# Fitting a helical minibinder to the ThaH carrier domain

How does a small protein cover a surface where oily side chains sit among hydroxyls, amides and charges? Burying hydrocarbon is generally favorable, but a polar group stripped of water needs a new partner. This is the problem posed by a mostly helical site on the carrier domain of polyketide synthase ThaH from Burkholderia thailandensis.

Target sequence: GLVGGLEGEVLALWRETLKVGDIGPTDGFFDAGGDSILAVALAARIEQRFGVTFSATTLFKYACVRDIAGYIASAE

Starting binder, 72 residues: SELDEEEAMLKILLRMLKKGRRKVKRMLKDAEKRGADDDVVDYLRYMVRLFDRHIREAEDLLDEVRAKKARS

Predicted complex (target, then binder):
């Protein structure tokens, strides 16, 4: 579905930010090795790519690729 | 309660963000001291500004949660 395609785009940004390849769409950002510097960097990338408001607070609440994609879809 | 949980989350996040900002500020100071390329220094300054923004947003949200608790 549409969210599934968006999921792939978010996953790509995540992998670029965390530089890890074997994470799944339900793995938590902080569980996968994310820290606050990476969180701020990822949030900026998401805002630039999708034109949505997205912050470290948003990432704390929507901590995995699937949840982030859902947030973006609802905000667009 | 949900408001208590949100307040606790925001406090934890603020501590993490302030620690991260301190680390990036140290990285910036070190880069300036060693004469790093302008692109590196500019990126670190940008990261400090991003941290400042995210900290302000989290502080505003924490204030909002506390105001909601006071009204309930």
């Amino acid at each position: 579905g549409l969210v599934g395609g968006l999921e792939g785009e978010v996953l790509a940004l995540w992998r670029e930010t965390l530089k890890v390849g074997d994470i799944g769409p339900t793995d938590g950002f902080f569980d996968a090795g994310g820290d606050s510097i990476l969180a701020v960097a990822l949030a900026a990338r998401i805002e630039q790519r999708f034109g949505v408001t997205f912050s470290a607070t948003t990432l704390f609440k929507y901590a995995c690729v699937r949840d982030i994609a859902g947030y973006i879809a609802s905000a667009e | 309660s949900e408001l208590d949980e949100e307040e606790a989350m925001l406090k934890i996040l603020l501590r993490m963000l302030k620690k991260g900002r301190r680390k990036v500020k140290r990285m910036l100071k070190d880069a300036e001291k060693r004469g790093a390329d302008d692109d590196v220094v500019d990126y670190l300054r940008y990261m400090v500004r991003l941290f400042d923004r995210h900290i302000r947003e989290a502080e505003d949200l924490l204030d909002e949660v506390r105001a909601k608790k006071a009204r309930s």

Every structure and binding effect here is computed rather than measured.

At the start, the binder's first helix lies against target F30, S36, I37, A56, T57, F60 and K61. Its second helix shares part of that surface and also reaches target V40, E47 and S55. Each new design is made from, and compared with, the best so far, which we call the working design.

## L10→Y

Problem: If the starting binder acquires L10→Y, which way does binding move?

Solution: Upward, the prediction says. Leucine at this first-helix position only grazes target T57, whereas tyrosine rests against target K61 and hydrogen-bonds to it. A ring tipped with a hydroxyl plausibly suits lysine's hydrocarbon stem and charged end. The working design takes on Y10.

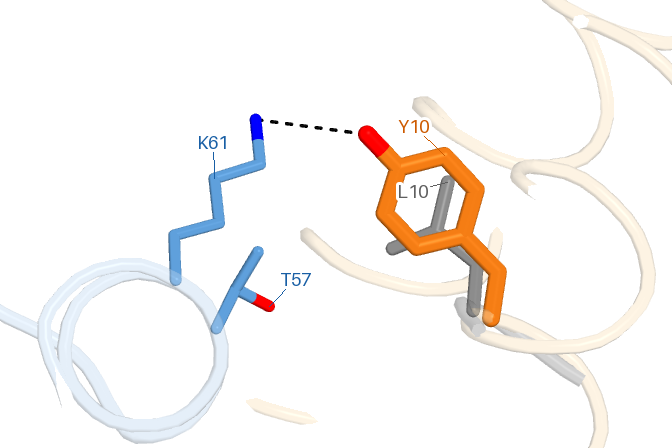
L10→Y beside target T57 and K61, with the old side chain gray, the new one orange and target residues blue. Throughout, dashed lines are the polar contacts of just the one model drawn; the discussion ignores those that don't recur across predictions.

## Y43→F

Problem: Would Y43→F make the binder hold the target any differently?

Solution: Yes, more weakly, as modelled. The second-helix tyrosine brushes target A41, while phenylalanine keeps no steady contact. The hydroxyl seems useful, though so faint a contact does not explain why. Y43 stays.

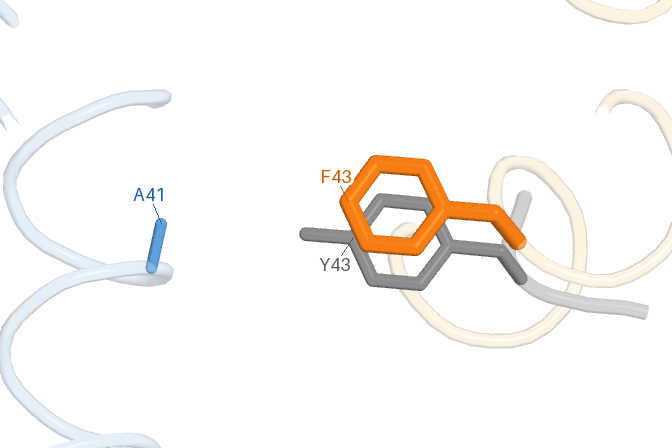
Y43→F beside target A41.

## L50→Y

Problem: Does the L50→Y variant gain or lose affinity?

Solution: It loses a great deal of predicted affinity. Binder L50, on the second helix, sits against target V40; with tyrosine, the binder cannot be placed reliably. The ring is probably too bulky here, and L50 stays.

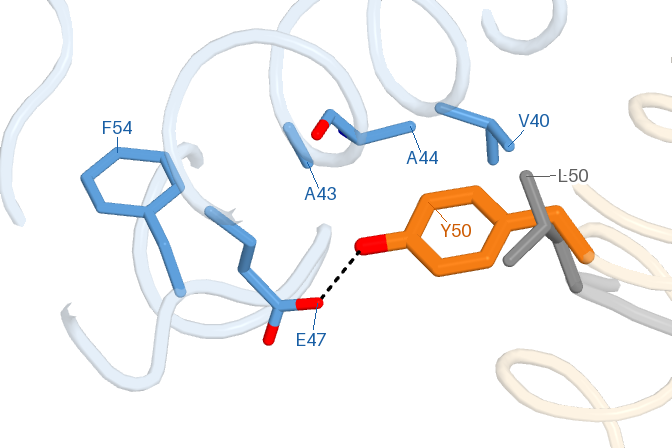
L50→Y among target V40, A43, A44, E47 and F54.

## L50→E

Problem: Does L50→E sacrifice, preserve or add binding strength?

Solution: Computed strength is about preserved. Glutamate gives up leucine's packing against target V40 and brings a negative charge near target E47. Both look unfavorable, so the contacts do not explain the tolerance. Perhaps bulk matters more here than charge. The working design keeps leucine.

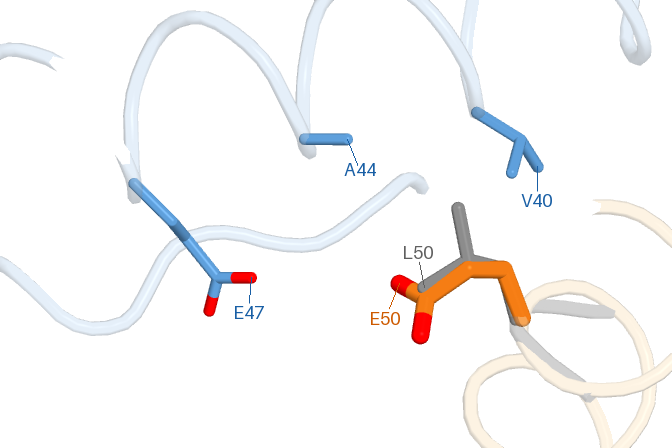
L50→E with target V40, A44 and E47.

## M16→I

Problem: Is M16→I a gain, a loss or neutral for binding?

Solution: A predicted loss. The first-helix methionine touches target F30, S36 and F60, with a backbone hydrogen bond to S36. Isoleucine loses that bond and the F30 contact, probably because a shorter, branched chain cannot settle in the same way. M16 stays.

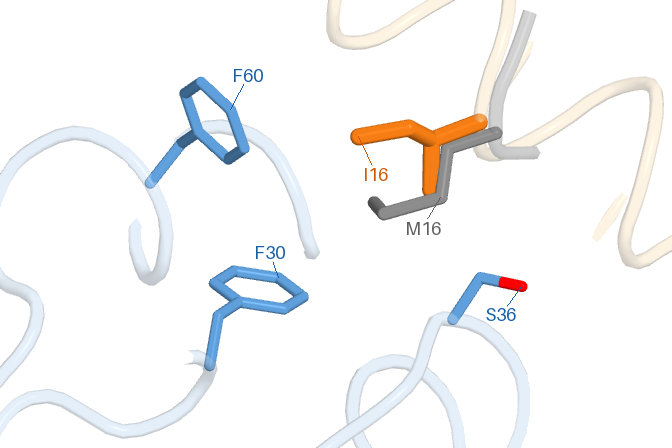
M16→I with target F30, S36 and F60.

## I12→Y

Problem: Could you say how well the binder attaches after I12→Y?

Solution: About as before, by prediction. On the first helix, isoleucine skims target F60 and tyrosine lies more fully against it. An added aromatic contact need not bring a benefit, and I12 is retained.

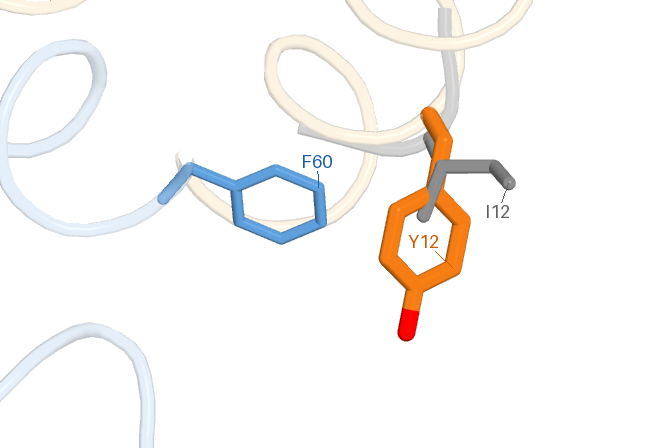
I12→Y beside target F60.

## G20→V

Problem: Suppose the working design acquires G20→V: where does binding go?

Solution: Steeply downward in the prediction. Binder G20, on the first helix, lightly meets target S36 and I37, and valine leaves no trustworthy bound arrangement. Glycine's lack of a side chain likely lets the helix approach closely, so it stays.

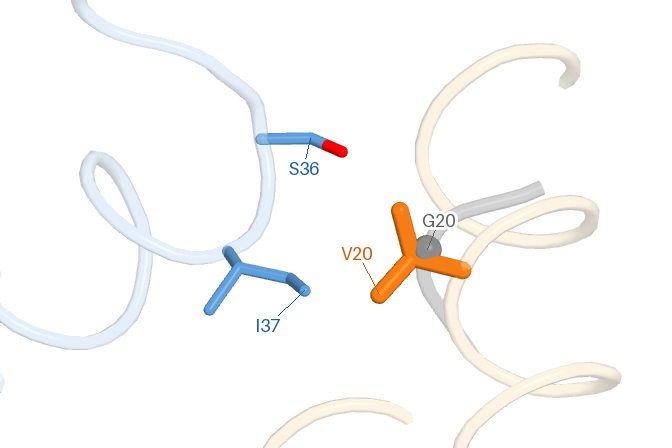
G20→V beside target S36 and I37.

## L17→I

Problem: Would the binder bind any differently with L17→I?

Solution: Yes, it is expected to bind more weakly. The first-helix leucine lightly touches target S36, V40 and A56, while isoleucine presses on A56 alone. Branching nearer the backbone may fit this space less well. L17 stays.

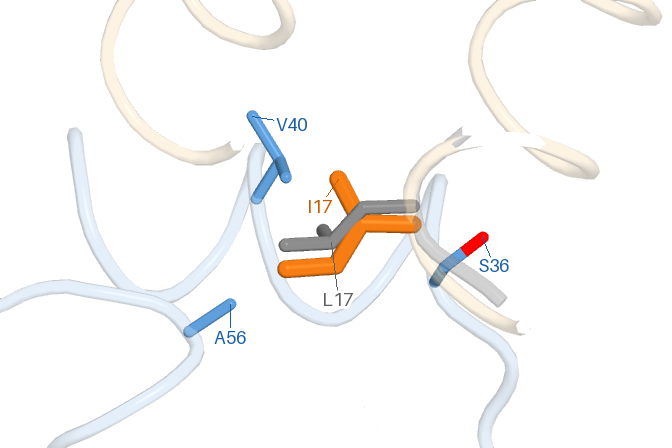
L17→I with target S36, V40 and A56.

## H54→N

Problem: Is affinity gained or lost with H54→N?

Solution: Predicted affinity is gained. The second-helix histidine lies against target V40, S55 and A56 and hydrogen-bonds to the A56 backbone. Asparagine sheds the packing but keeps the bond, and binder L50 now reaches target A44. The compact amide may satisfy the backbone while letting its helix seat better. N54 joins Y10 in the working design.

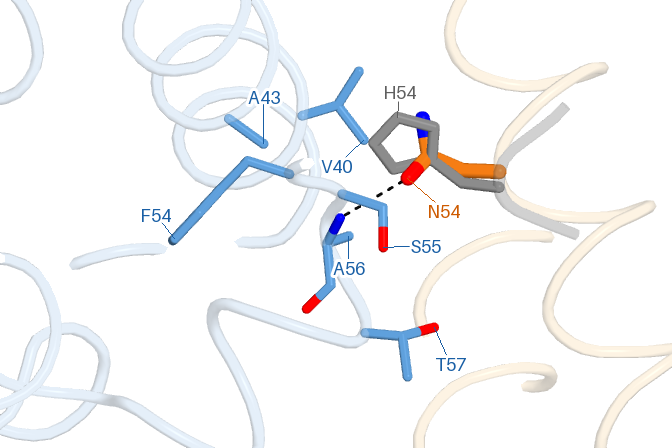
H54→N among target V40, A43, F54, S55, A56 and T57.

## Y46→R/L50→S/N54→T

Problem: Is binding strength improved, preserved or sacrificed by Y46→R/L50→S/N54→T?

Solution: Much of the modelled strength is sacrificed. Along the second helix, arginine loses tyrosine's hydrogen bond to target Q48, serine scarcely reaches target V40, and threonine touches target A56 without bonding to its backbone. Binder M47 gains packing on target V40, but binder M9 and Y10 each lose an interaction with target K61. No single substitution can be blamed, and none is kept.

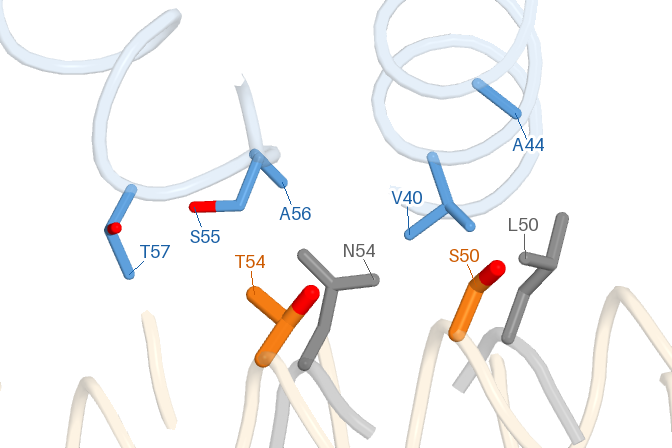
N54→T and L50→S with target V40, A44, S55, A56 and T57.

## N54→E

Problem: Which label fits N54→E: gain, loss or neutral?

Solution: Loss, as computed. Glutamate keeps the backbone bond to target A56 and adds packing on target V40, S55 and A56, while binder M47 meets target I37. However, binder E57 loses its hydrogen bond to target T57. The longer, charged chain may disturb its neighbors or be costly to bury. N54 stays.

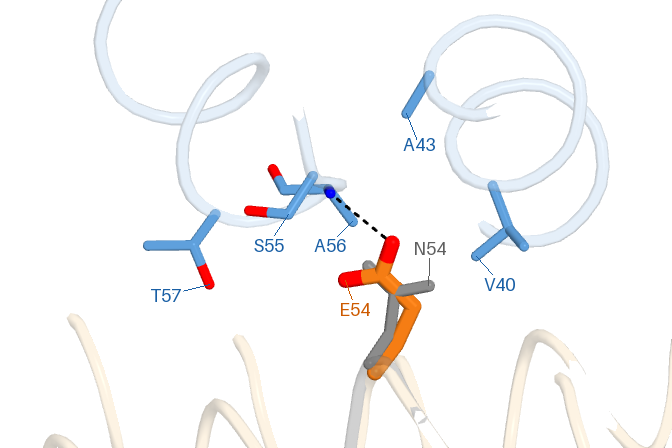
N54→E among target V40, A43, S55, A56 and T57.

## L17→F/K23→H/Y46→E

Problem: After L17→F/K23→H/Y46→E, can you say how the binder attaches?

Solution: Less well, the model predicts. Phenylalanine leans on target A56, but histidine loosens lysine's hold on target I37, and glutamate drops the hydrogen bond to target Q48. Binder M16 also leaves target F30, and binder E57 loses its bond to target T57. These losses may outweigh the new packing, though the substitutions cannot be separated. The working design stands.

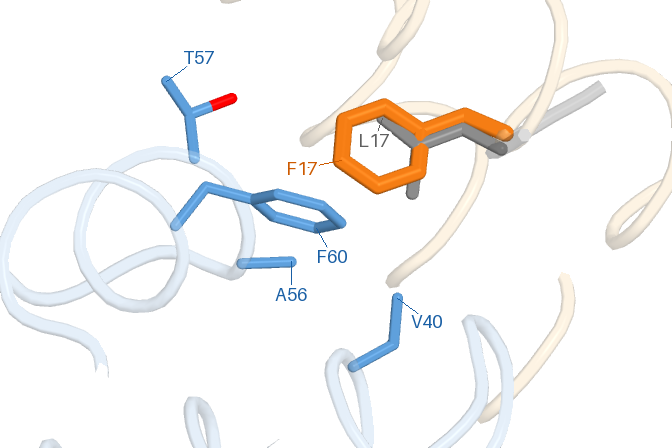
L17→F with target V40, A56, T57 and F60.

## K23→Q/R34→A/M47→R

Problem: Imagine adding K23→Q/R34→A/M47→R: in which direction does binding move?

Solution: Downward, by prediction. On the first helix, glutamine still lies against target I37, and position 34 has no steady target contact either way. On the second, arginine trades methionine's light touches on target I37, V40 and A41 for a hydrogen bond to the I37 backbone. Binder M16 loses packing on target S36. The contacts single out no cause, and the set is dropped.

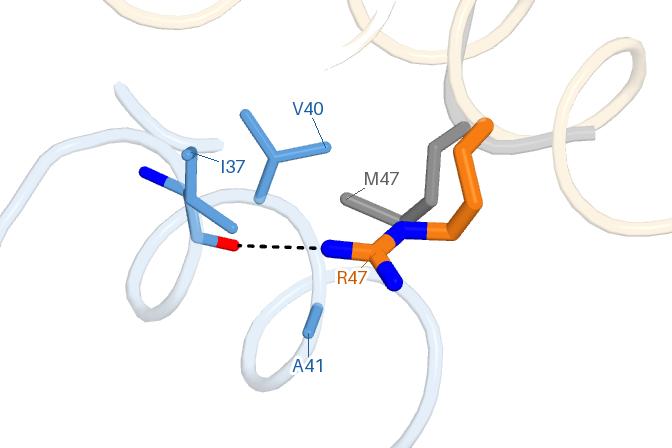
M47→R with target I37, V40 and A41.

## I12→T

Problem: Would I12→T change how the binder holds the target?

Solution: No, predicted binding is essentially the same. Threonine grazes target F60 just as isoleucine does. Since tyrosine is also tolerated, binder position 12 appears peripheral. I12 remains.

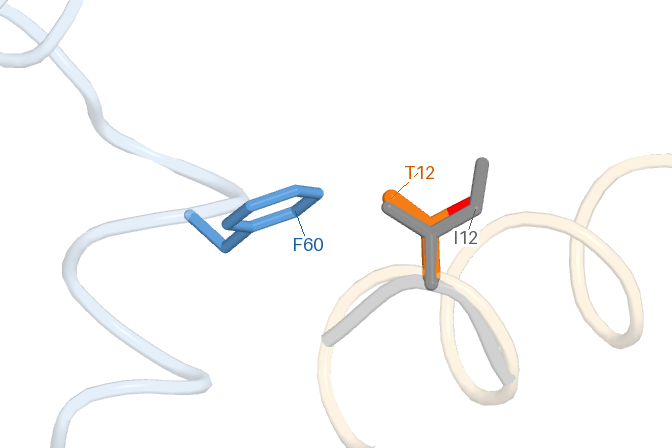
I12→T beside target F60.

## Y46→D/N54→H/L61→S

Problem: Does the Y46→D/N54→H/L61→S variant gain or lose affinity?

Solution: Its computed affinity falls sharply. Aspartate loses the hydrogen bond to target Q48, and serine retains little of leucine's contact with target T57. Histidine restores its earlier contacts, already less favored than asparagine's. Binder M9 and Y10 also stop packing against target K61. The cost may be shared among these second-helix substitutions, and none is carried forward.

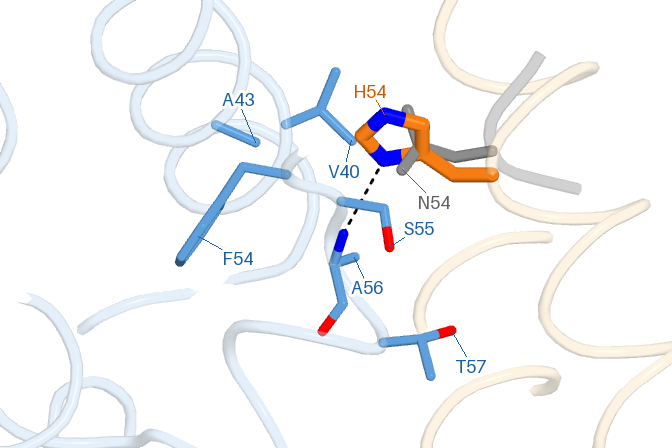
N54→H among target V40, A43, F54, S55, A56 and T57.

## L17→F/F51→P/N54→I

Problem: Does L17→F/F51→P/N54→I preserve, sacrifice or improve binding strength?

Solution: It sacrifices a large share of predicted strength. No dependable complex emerges, so we cannot read new contacts. Beforehand, binder F51 covers target S36, I37 and V40. Proline may distort the second helix, isoleucine cannot make asparagine's side-chain hydrogen bond, and phenylalanine may crowd binder position 17. Any of these could contribute, and the working design is unchanged.

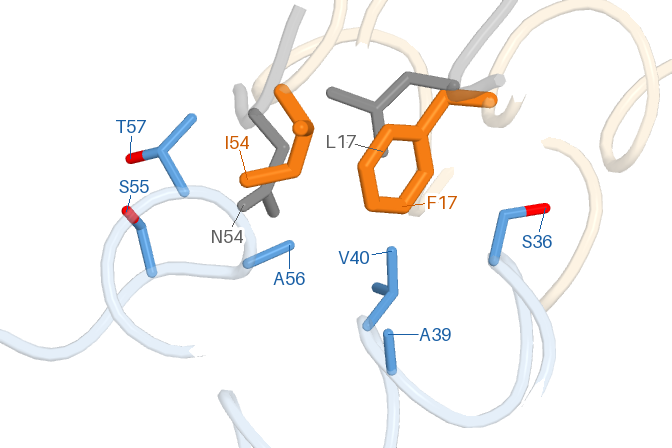
L17→F and N54→I with target S36, A39, V40, S55, A56 and T57.

## D30→E/V40→R/F51→M

Problem: How would you label the binder's D30→E/V40→R/F51→M: gain, loss or neutral?

Solution: A predicted gain. Binder positions 30 and 40 make no steady target contact before or after. Methionine keeps phenylalanine's packing on target S36 and V40 but releases I37. Binder N54 now meets target V40, while binder M16 and L50 lose packing on target S36 and A44, respectively. A flexible methionine may fit better, or the other substitutions may favor the binder's helices; none is tested alone. All three enter the working design.

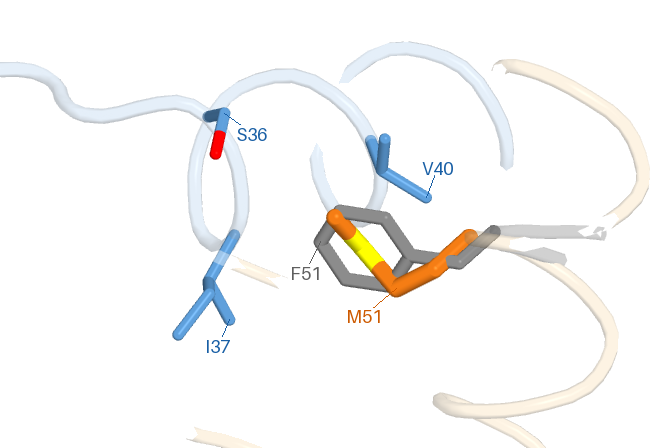
F51→M with target S36, I37 and V40.

## L17→R

Problem: Could you say how attachment compares after L17→R?

Solution: The binder is expected to attach far less well. Leucine lightly touches target S36, V40 and A56, whereas arginine yields no reliable placement. A long, charged chain probably cannot be housed in this largely nonpolar space. L17 stays.

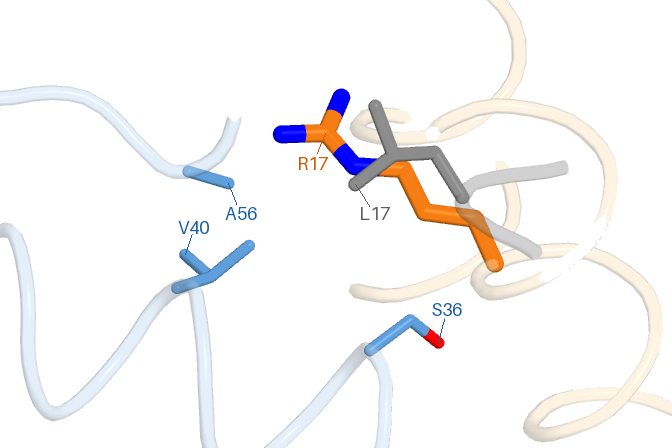
L17→R with target S36, V40 and A56.

## N54→M

Problem: If the working design takes on N54→M, which way does binding go?

Solution: Downward, as modelled. Methionine spreads over target V40, A43, S55 and A56, and binder L17, M47 and L50 gain packing too. Yet the bond to the target A56 backbone disappears, as does binder E57's bond to target T57. Extra packing apparently cannot repay those polar losses, and N54 stays.

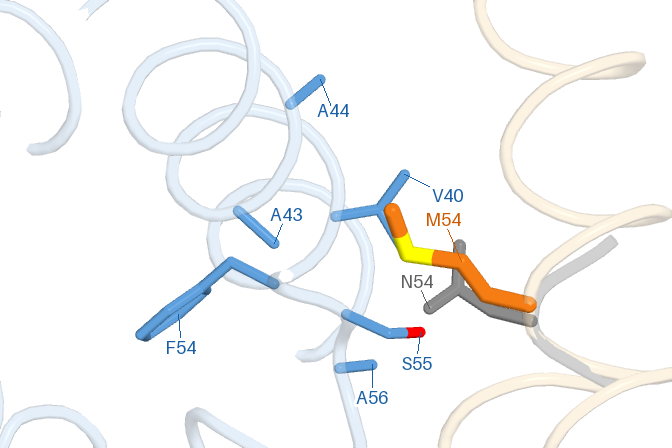
N54→M among target V40, A43, A44, F54, S55 and A56.

## What this target wants from a binder

The best design carries L10→Y/D30→E/V40→R/F51→M/H54→N. It is predicted to bind far better than the start, with a confidently modelled interface.

Final sequence: SELDEEEAMYKILLRMLKKGRRKVKRMLKEAEKRGADDDRVDYLRYMVRLMDRNIREAEDLLDEVRAKKARS

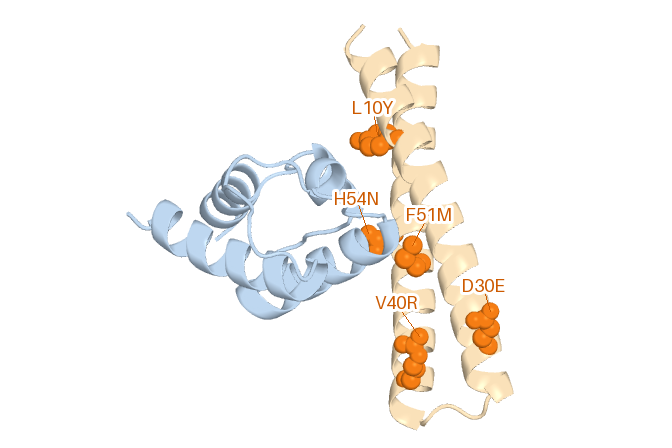
The whole final complex, with the target pale blue, the binder pale orange and side chains that differ from the start as orange spheres.

The predictions favor a nonpolar contact face with well-placed polar partners. On the binder's first helix, M9 and L13 cover target F60, flexible M16 reaches target F30, and K23 and V24 lie against target I37. Tyrosine is preferred to leucine at binder position 10, where it engages target K61. Glycine at 20 and leucine at 17 are favored despite their light contacts, while position 12 accepts varied side chains.

On the second helix, the predictions favor a compact amide at 54, bonded to the target A56 backbone. Binder L50 and M51 cover target V40, although the methionine's benefit is seen only in combination, and binder L61 rests on target T57. Around them, binder Y46 hydrogen-bonds to target Q48, binder R53 forms a salt bridge with target E47, and binder E57 bonds to target S55 and T57.

The predictions argue against added bulk at binder position 20, a large ring at 50, isoleucine at 16 or 17, arginine at 17, and removing the hydroxyl at 43. At 54, they disfavor longer or bulkier side chains, even when these touch more of the target.